User: How does this starting nanobody sit on its target, peanut 2-oxo-4-hydroxy-4-carboxy-5-ureidoimidazoline decarboxylase?

Target: MIDTSPFSSLDHATSFARQLWFKESCIQSWLDAFSGQSHVYRAISHAPGSMMREMLQWDRKYRAKFGFEFRTSTETWCSQEILDEVKSRYENTLVVELDIAAWEEFKLIAHGLERLWDSKKDSDFVLFI

Nanobody: QVQLAETGGGLVQPGGARTLSCAASESIFSNSPVGWYRQAPGKPRELVAEIASFGVTGYGDSLKGRFTISRDNAANTVNLQMNNLAPEDTALYYCNALKRIGGRTENYWGQGTQVTVSS

Co-folded model of the target and the binder:
Amino acid sequence: MIDTSPFSSLDHATSFARQLWFKESCIQSWLDAFSGQSHVYRAISHAPGSMMREMLQWDRKYRAKFGFEFRTSTETWCSQEILDEVKSRYENTLVVELDIAAWEEFKLIAHGLERLWDSKKDSDFVLFI
Amino acid sequence: QVQLAETGGGLVQPGGARTLSCAASESIFSNSPVGWYRQAPGKPRELVAEIASFGVTGYGDSLKGRFTISRDNAANTVNLQMNNLAPEDTALYYCNALKRIGGRTENYWGQGTQVTVSS
């Protein structure tokens, strides 16, 4: 039972997080959040050597053009899918790519909240965000 | 089924101003970047202005200062204010919204609205 939680449901917690991320955060806060390891590396250890080199090349091109690390919410994609996505998104303008990256990162935040909620719902868990 | 509708085109004299509006049939703009593009006869379509879902804007080269893009997410509209128009601004102006589905990008286009600058 979650009788001391300030949130009555996962939906309320997610809506509050959305408000914080998009309305309360400035762009610099997003850039700080994007400063972690590029998500290209999620699949790179399973890539053939020539594909690994191409992924590293495109990761560097992406970072040089946009000034932040590649972000994707797709945790199950194989190396080729990640490579195709980086190549496709490389063609975006900075304005479009920043929008996409912010939404992809929010999707990861929402997934994280869901996992916390599910793992703690049998206790007096209080979700503070 | 997202449908985009551009309005506000027409005939305008050199030096004049015009505001174009893009409306969507669904509440798509709150989480999608939107762009205005134009295409003059015999030329490729080019970016005029764009606005992120969170409000940051970008403009085509040499158009900043004359053109201003803004959005009203509650009204589900994106507007393009065009000032100091010249004959070279004559084109069919298109609205585009970009939606992410399953980690992929889909583009939605309107039918366009004609702006004609002539004396």

Reply: Structures and binding changes alike come from computer prediction, not measurement. Numbering is sequential along each chain.

In CDR1, Asn31 rests on target Trp103, and Pro33 on target Val96 and Asp99. In CDR2, Glu50 hydrogen-bonds to target Thr93 and Ser53 to target Asp99 and Trp103, while Phe54 lies against target Trp30, Leu98 and Asp99. In CDR3, Arg100 forms salt bridges with target Glu85 and Glu104 but sits near the target's positive Arg89, and Arg104 leans on target Trp77.

User: What do the nanobody's Leu98 to Met and Arg100 to Lys do in CDR3?

Reply: The variant performs about level with the start in silico. Lysine keeps the positive charge and both salt bridges, adding a hydrogen bond to target Thr74. Methionine sits closer to target Val96, while binder Arg104 leaves target Trp77. The start remains the running best.

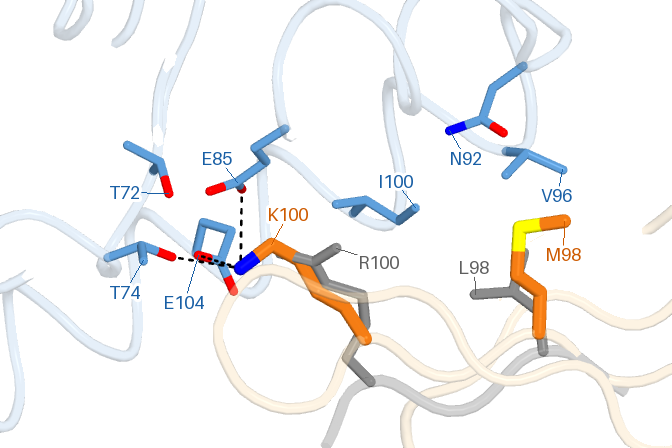
Arg100 to Lys and Leu98 to Met near target Glu85, Val96 and Glu104, with old side chains gray, new ones orange and target residues blue. Only one of the repeated predictions is pictured each time, with dashes for its possible hydrogen bonds; the text goes by what most predictions agree on, which may be fewer bonds.

User: And Arg100 to Ile with Arg104 to Val?

Reply: This underperforms the start in silico. Isoleucine touches target Arg89 and Ile100 but cannot form salt bridges, and valine has no lasting contact. A new hydrogen bond from binder Thr105 to target Ser88 apparently fails to compensate.

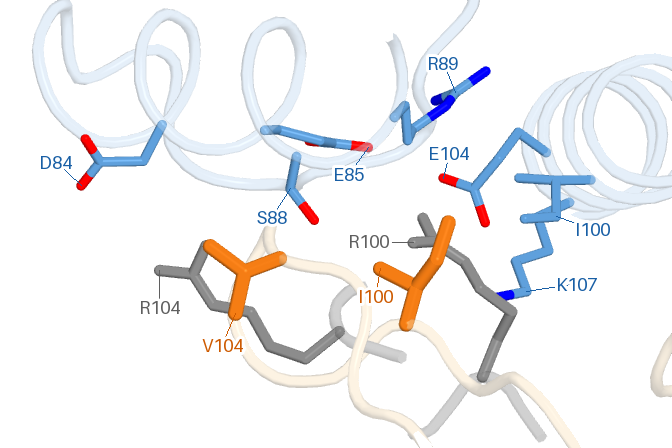
Arg100 to Ile and Arg104 to Val near target Glu85, Arg89 and Ile100.

User: What about Ser53 to Asn in CDR2, with Arg104 to Lys?

Reply: In silico, it underperforms the start. Asparagine keeps the backbone hydrogen bond to target Asp99 but loses serine's other bonds to target Asp99 and Trp103, perhaps fitting less neatly. Lysine also loses target Trp77, so either change could be responsible.

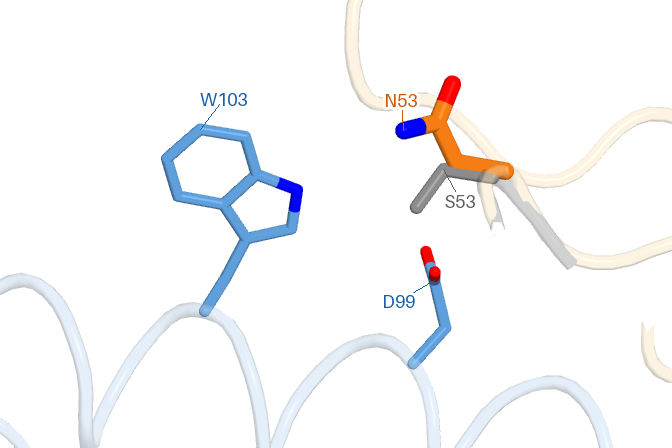
Ser53 to Asn beside target Asp99 and Trp103.

User: Arg100 to Pro, with Arg104 to Val?

Reply: The pair underperforms the start in silico. Neither new residue holds a contact, so the salt bridges and the packing on target Ile100 and Trp77 go unreplaced, which plausibly explains the drop.

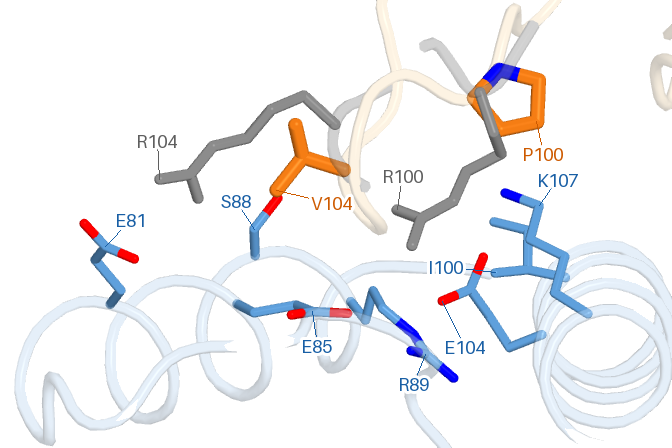
Arg100 to Pro and Arg104 to Val near target Glu85, Ile100 and Glu104.

User: How about Arg100 to Phe and Ile101 to Gly, both in CDR3?

Reply: This variant outperforms the start in silico and becomes the running best. The ring spreads across target Glu85, Arg89, Ile100 and Glu104, trading salt bridges for packing and removing the like-charge pairing with Arg89. Ile101 had no stable contact, and glycine may let the loop settle: binder Gly103 gains a backbone hydrogen bond to target Thr74. Either change could contribute.

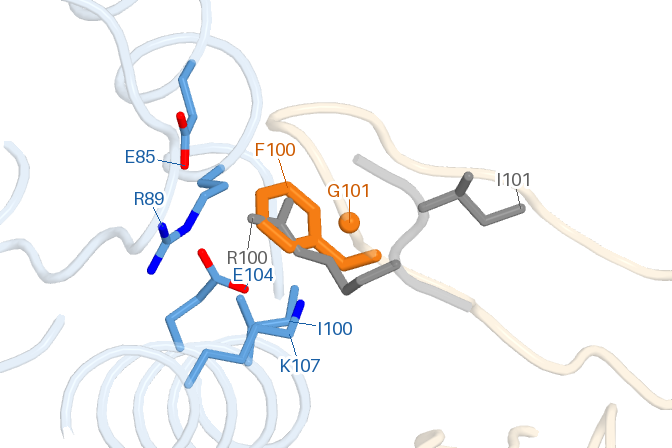
Arg100 to Phe and Ile101 to Gly near target Arg89, Ile100 and Lys107.

User: Ser53 to Thr and Phe54 to Tyr in CDR2, plus Thr105 to Pro in CDR3?

Reply: It underperforms the running best by a wide margin in silico. The model cannot place the nanobody reliably, leaving no new contacts to read. Extra bulk might crowd the site around target Asp99, or proline might distort CDR3.

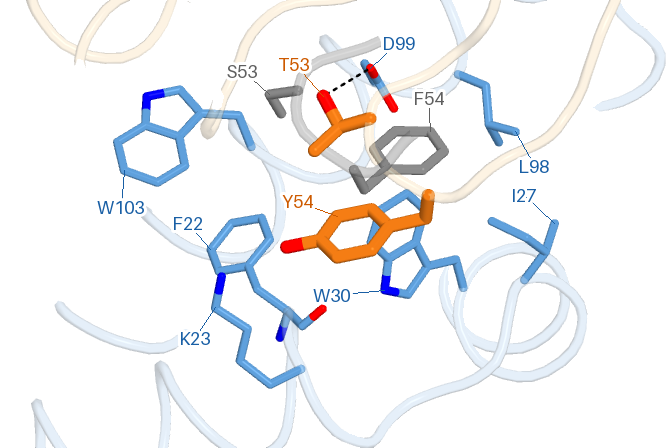
Ser53 to Thr and Phe54 to Tyr near target Trp30, Asp99 and Trp103.

User: What of Ile51 to Val and Phe54 to Lys in CDR2?

Reply: Together they outperform the running best in silico, and both carry forward. Lysine hydrogen-bonds to the backbone of target Phe22 and Ser25 while lying along target Ile27 and Trp30. Its hydrocarbon stem and polar tip seem to suit this spot, where phenylalanine could only pack. Position 51 still just grazes target Val95.

The pose also shifts. Binder Glu26 gains a salt bridge with target Lys23, Ser53 loses its bond to target Trp103, and Phe100 now rests on target Asp99, Ile100 and Trp103.

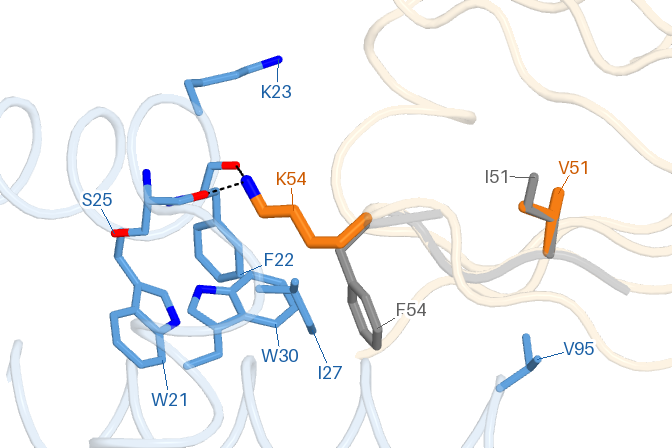
Phe54 to Lys and Ile51 to Val near target Phe22, Ser25 and Val95, with the old binder overlaid on the new pose.

User: And Lys54 to Phe with Phe100 to Arg?

Reply: That heavily underperforms the running best in silico. The pose shifts and the starting contacts return, including arginine's salt bridges, now with target Arg89 and Lys107 both nearby. Lysine's backbone bonds and binder Glu26's salt bridge disappear. Since Val51 and Gly101 remain, Lys54, Phe100 or both appear central to the gains.

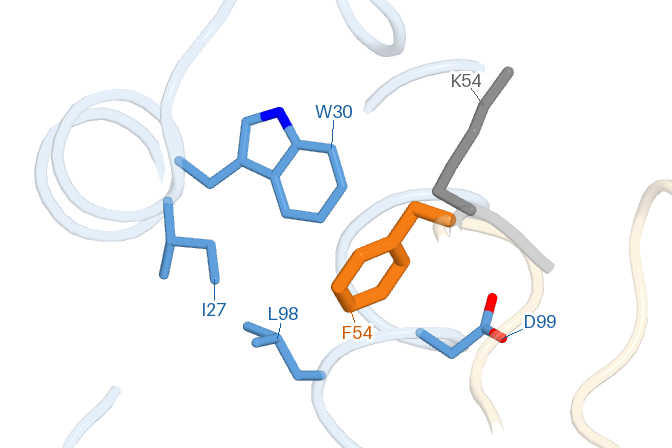
Lys54 to Phe near target Trp30, Leu98 and Asp99, with the old binder overlaid on the new pose.

User: Asn31 to Ile in CDR1, with Phe100 to Met?

Reply: The result underperforms the running best in silico. Isoleucine keeps asparagine's contact with target Phe22 and adds packing and a backbone hydrogen bond at target Trp103, but binder Glu26 loses its salt bridge. Methionine touches the same residues as phenylalanine, though a flexible chain may cover them less well.

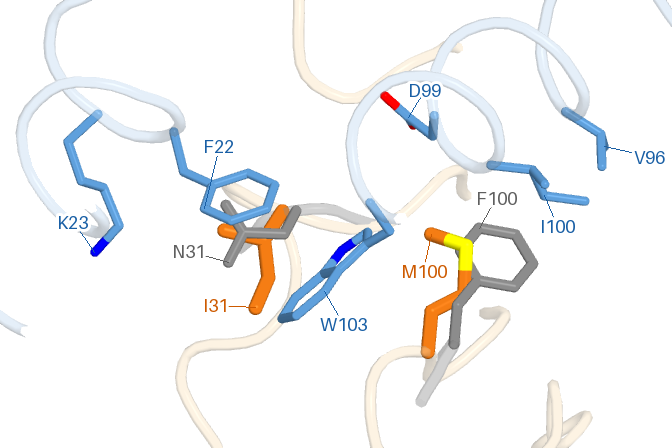
Asn31 to Ile and Phe100 to Met near target Phe22, Ile100 and Trp103.

User: Asn31 to Gly and Ser32 to Asn in CDR1, plus Gly102 to Thr in CDR3?

Reply: In silico this outperforms the running best, so all three changes stay. Glycine gives up target Phe22 but makes a backbone hydrogen bond to target Trp103. Asn32 bonds to that tryptophan too, whereas serine only brushed target Asp99. Binder Val56 gains packing on target Leu94, and position 102 still has no lasting partner. The CDR1 bonds are a plausible cause, though no change is isolated.

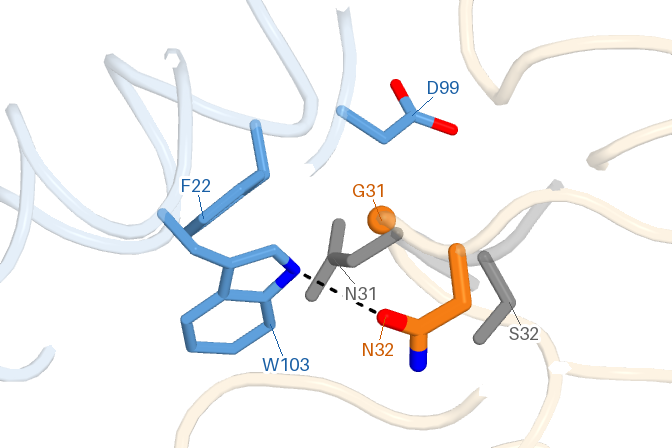
Asn31 to Gly and Ser32 to Asn near target Phe22, Asp99 and Trp103.

User: What happens with Glu50 to Thr in CDR2 and Phe100 to Ser?

Reply: They underperform the running best sharply in silico. Threonine keeps target Val95 but loses the hydrogen bond to target Thr93. Serine retains only target Trp103 of the ring's three partners. Both side chains are probably too short.

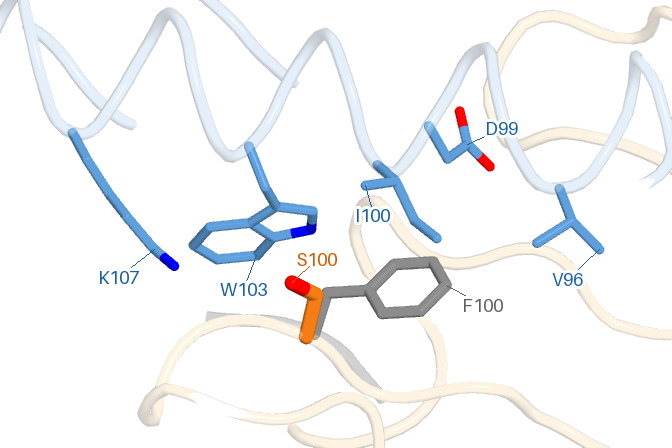
Phe100 to Ser near target Asp99, Ile100 and Trp103.

User: Gly31 to Arg in CDR1 and Gly101 to Ala in CDR3?

Reply: This one underperforms the running best in silico. Arginine keeps the backbone bond and adds packing on target Arg18, Phe22 and Trp103, but its charge may be repelled by Arg18. Alanine, like glycine, hardly reaches the target, though it could stiffen the loop.

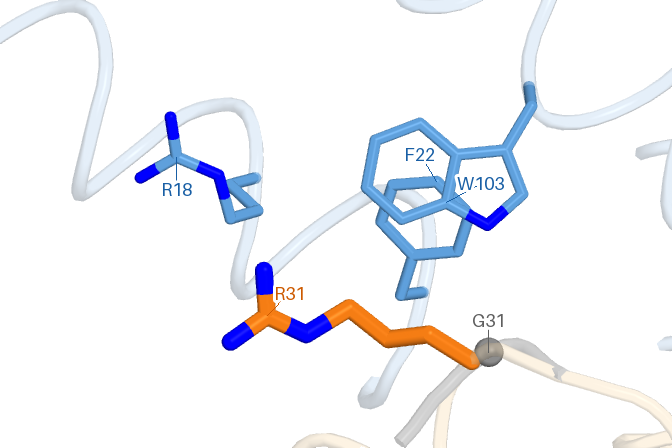
Gly31 to Arg beside target Arg18, Phe22 and Trp103.

User: Ala52 to Lys, Lys54 to His and Val56 to Trp, all in CDR2?

Reply: The variant greatly underperforms the running best in silico, with no dependable pose. Ala52 sat against target Val95, and Val56 against target Leu94 and Leu98, so larger residues may not fit. Histidine might also fall short of lysine's backbone partners.

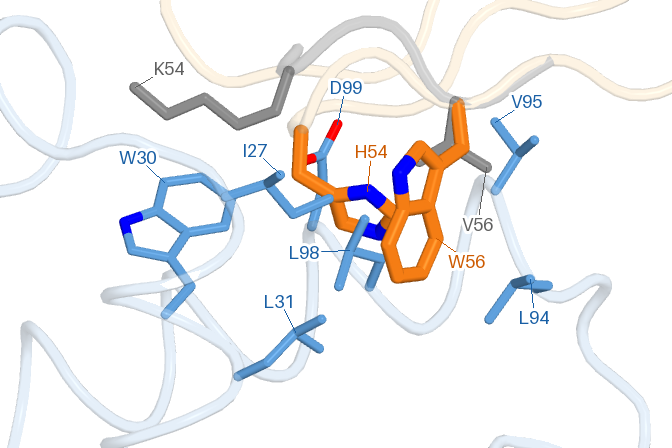
Lys54 to His and Val56 to Trp near target Trp30, Leu94 and Leu98, overlaid on the earlier pose.

User: Ala52 to Tyr, Lys54 to Arg and Phe100 to Asp?

Reply: In silico it underperforms the running best by far, and its placement is uncertain. Tyrosine could crowd target Val95, and aspartate would put negative charge beside target Asp99. Arginine's own effect cannot be separated from these.

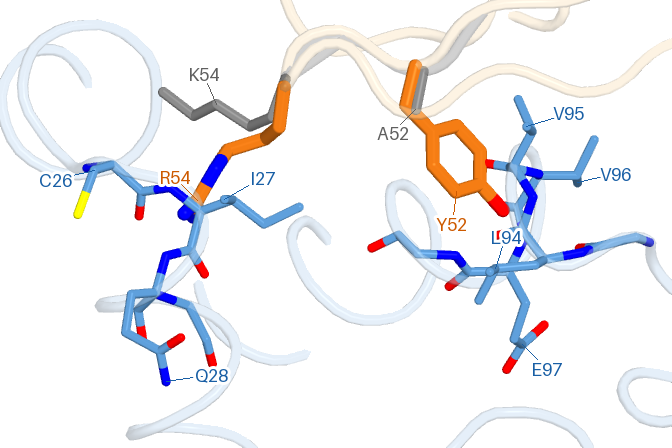
Ala52 to Tyr and Lys54 to Arg near target Ile27, Trp30 and Val95, overlaid on the earlier pose.

User: Gly31 to Leu, with Thr57 to Asn in CDR2?

Reply: These markedly underperform the running best in silico. Leucine keeps the backbone bond and packs against target Phe22 and Trp103, yet binder Glu26, Asn32 and Val56 lose their respective contacts with target Lys23, Trp103 and Leu94. Position 57 only skims target Val95 either way, so bulk at 31 may be displacing CDR1.

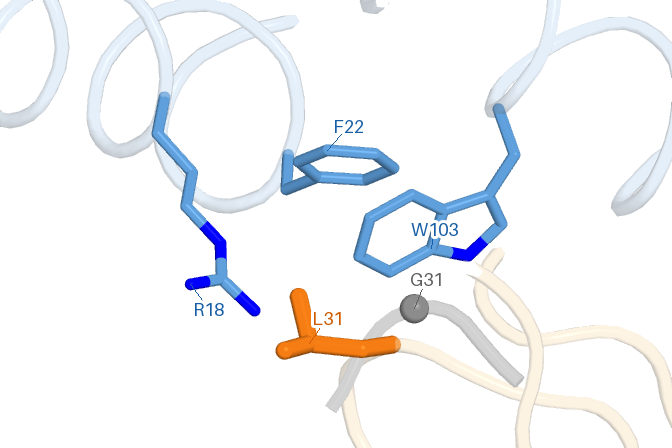
Gly31 to Leu beside target Arg18, Phe22 and Trp103.

User: Which design is best overall?

Reply: The one carrying Gly31, Asn32, Val51, Lys54, Phe100, Gly101 and Thr102. It far outperforms the start in silico, with a confidently predicted interface.

Its sequence: QVQLAETGGGLVQPGGARTLSCAASESIFSGNPVGWYRQAPGKPRELVAEVASKGVTGYGDSLKGRFTISRDNAANTVNLQMNNLAPEDTALYYCNALKFGTGRTENYWGQGTQVTVSS

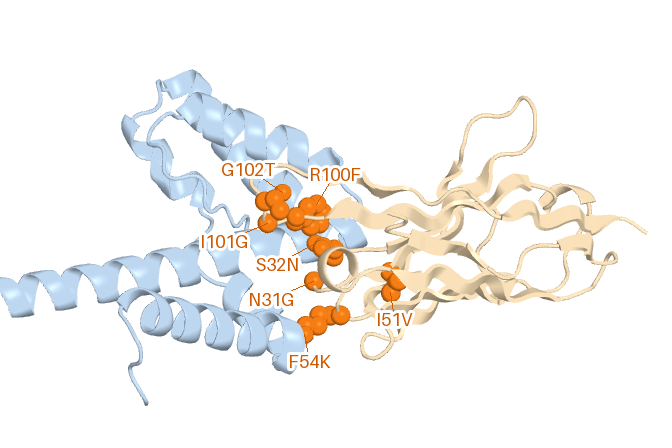
The whole final complex, target pale blue and nanobody pale orange, with side chains that differ from the start as orange spheres.

User: What does this target want from a binder?

Reply: The predictions favor an aromatic ring at binder position 100, covering target Asp99, Ile100 and Trp103, and lysine at 54, reaching the backbone of target Phe22 and Ser25. They favor Gly31 and Asn32 hydrogen-bonding to target Trp103. Glu26, Glu50 and Ser53 supply polar anchors to target Lys23, Thr93 and Asp99 respectively, while compact, nonpolar Pro33, Ala52 and Val56 fit the helix spanning target Leu94 to Asp99.

They disfavor bulk at binder positions 31, 52 and 56, positive charge near target Arg18, and small or charged replacements for Phe100. Every variant combines changes, so these preferences remain inferences.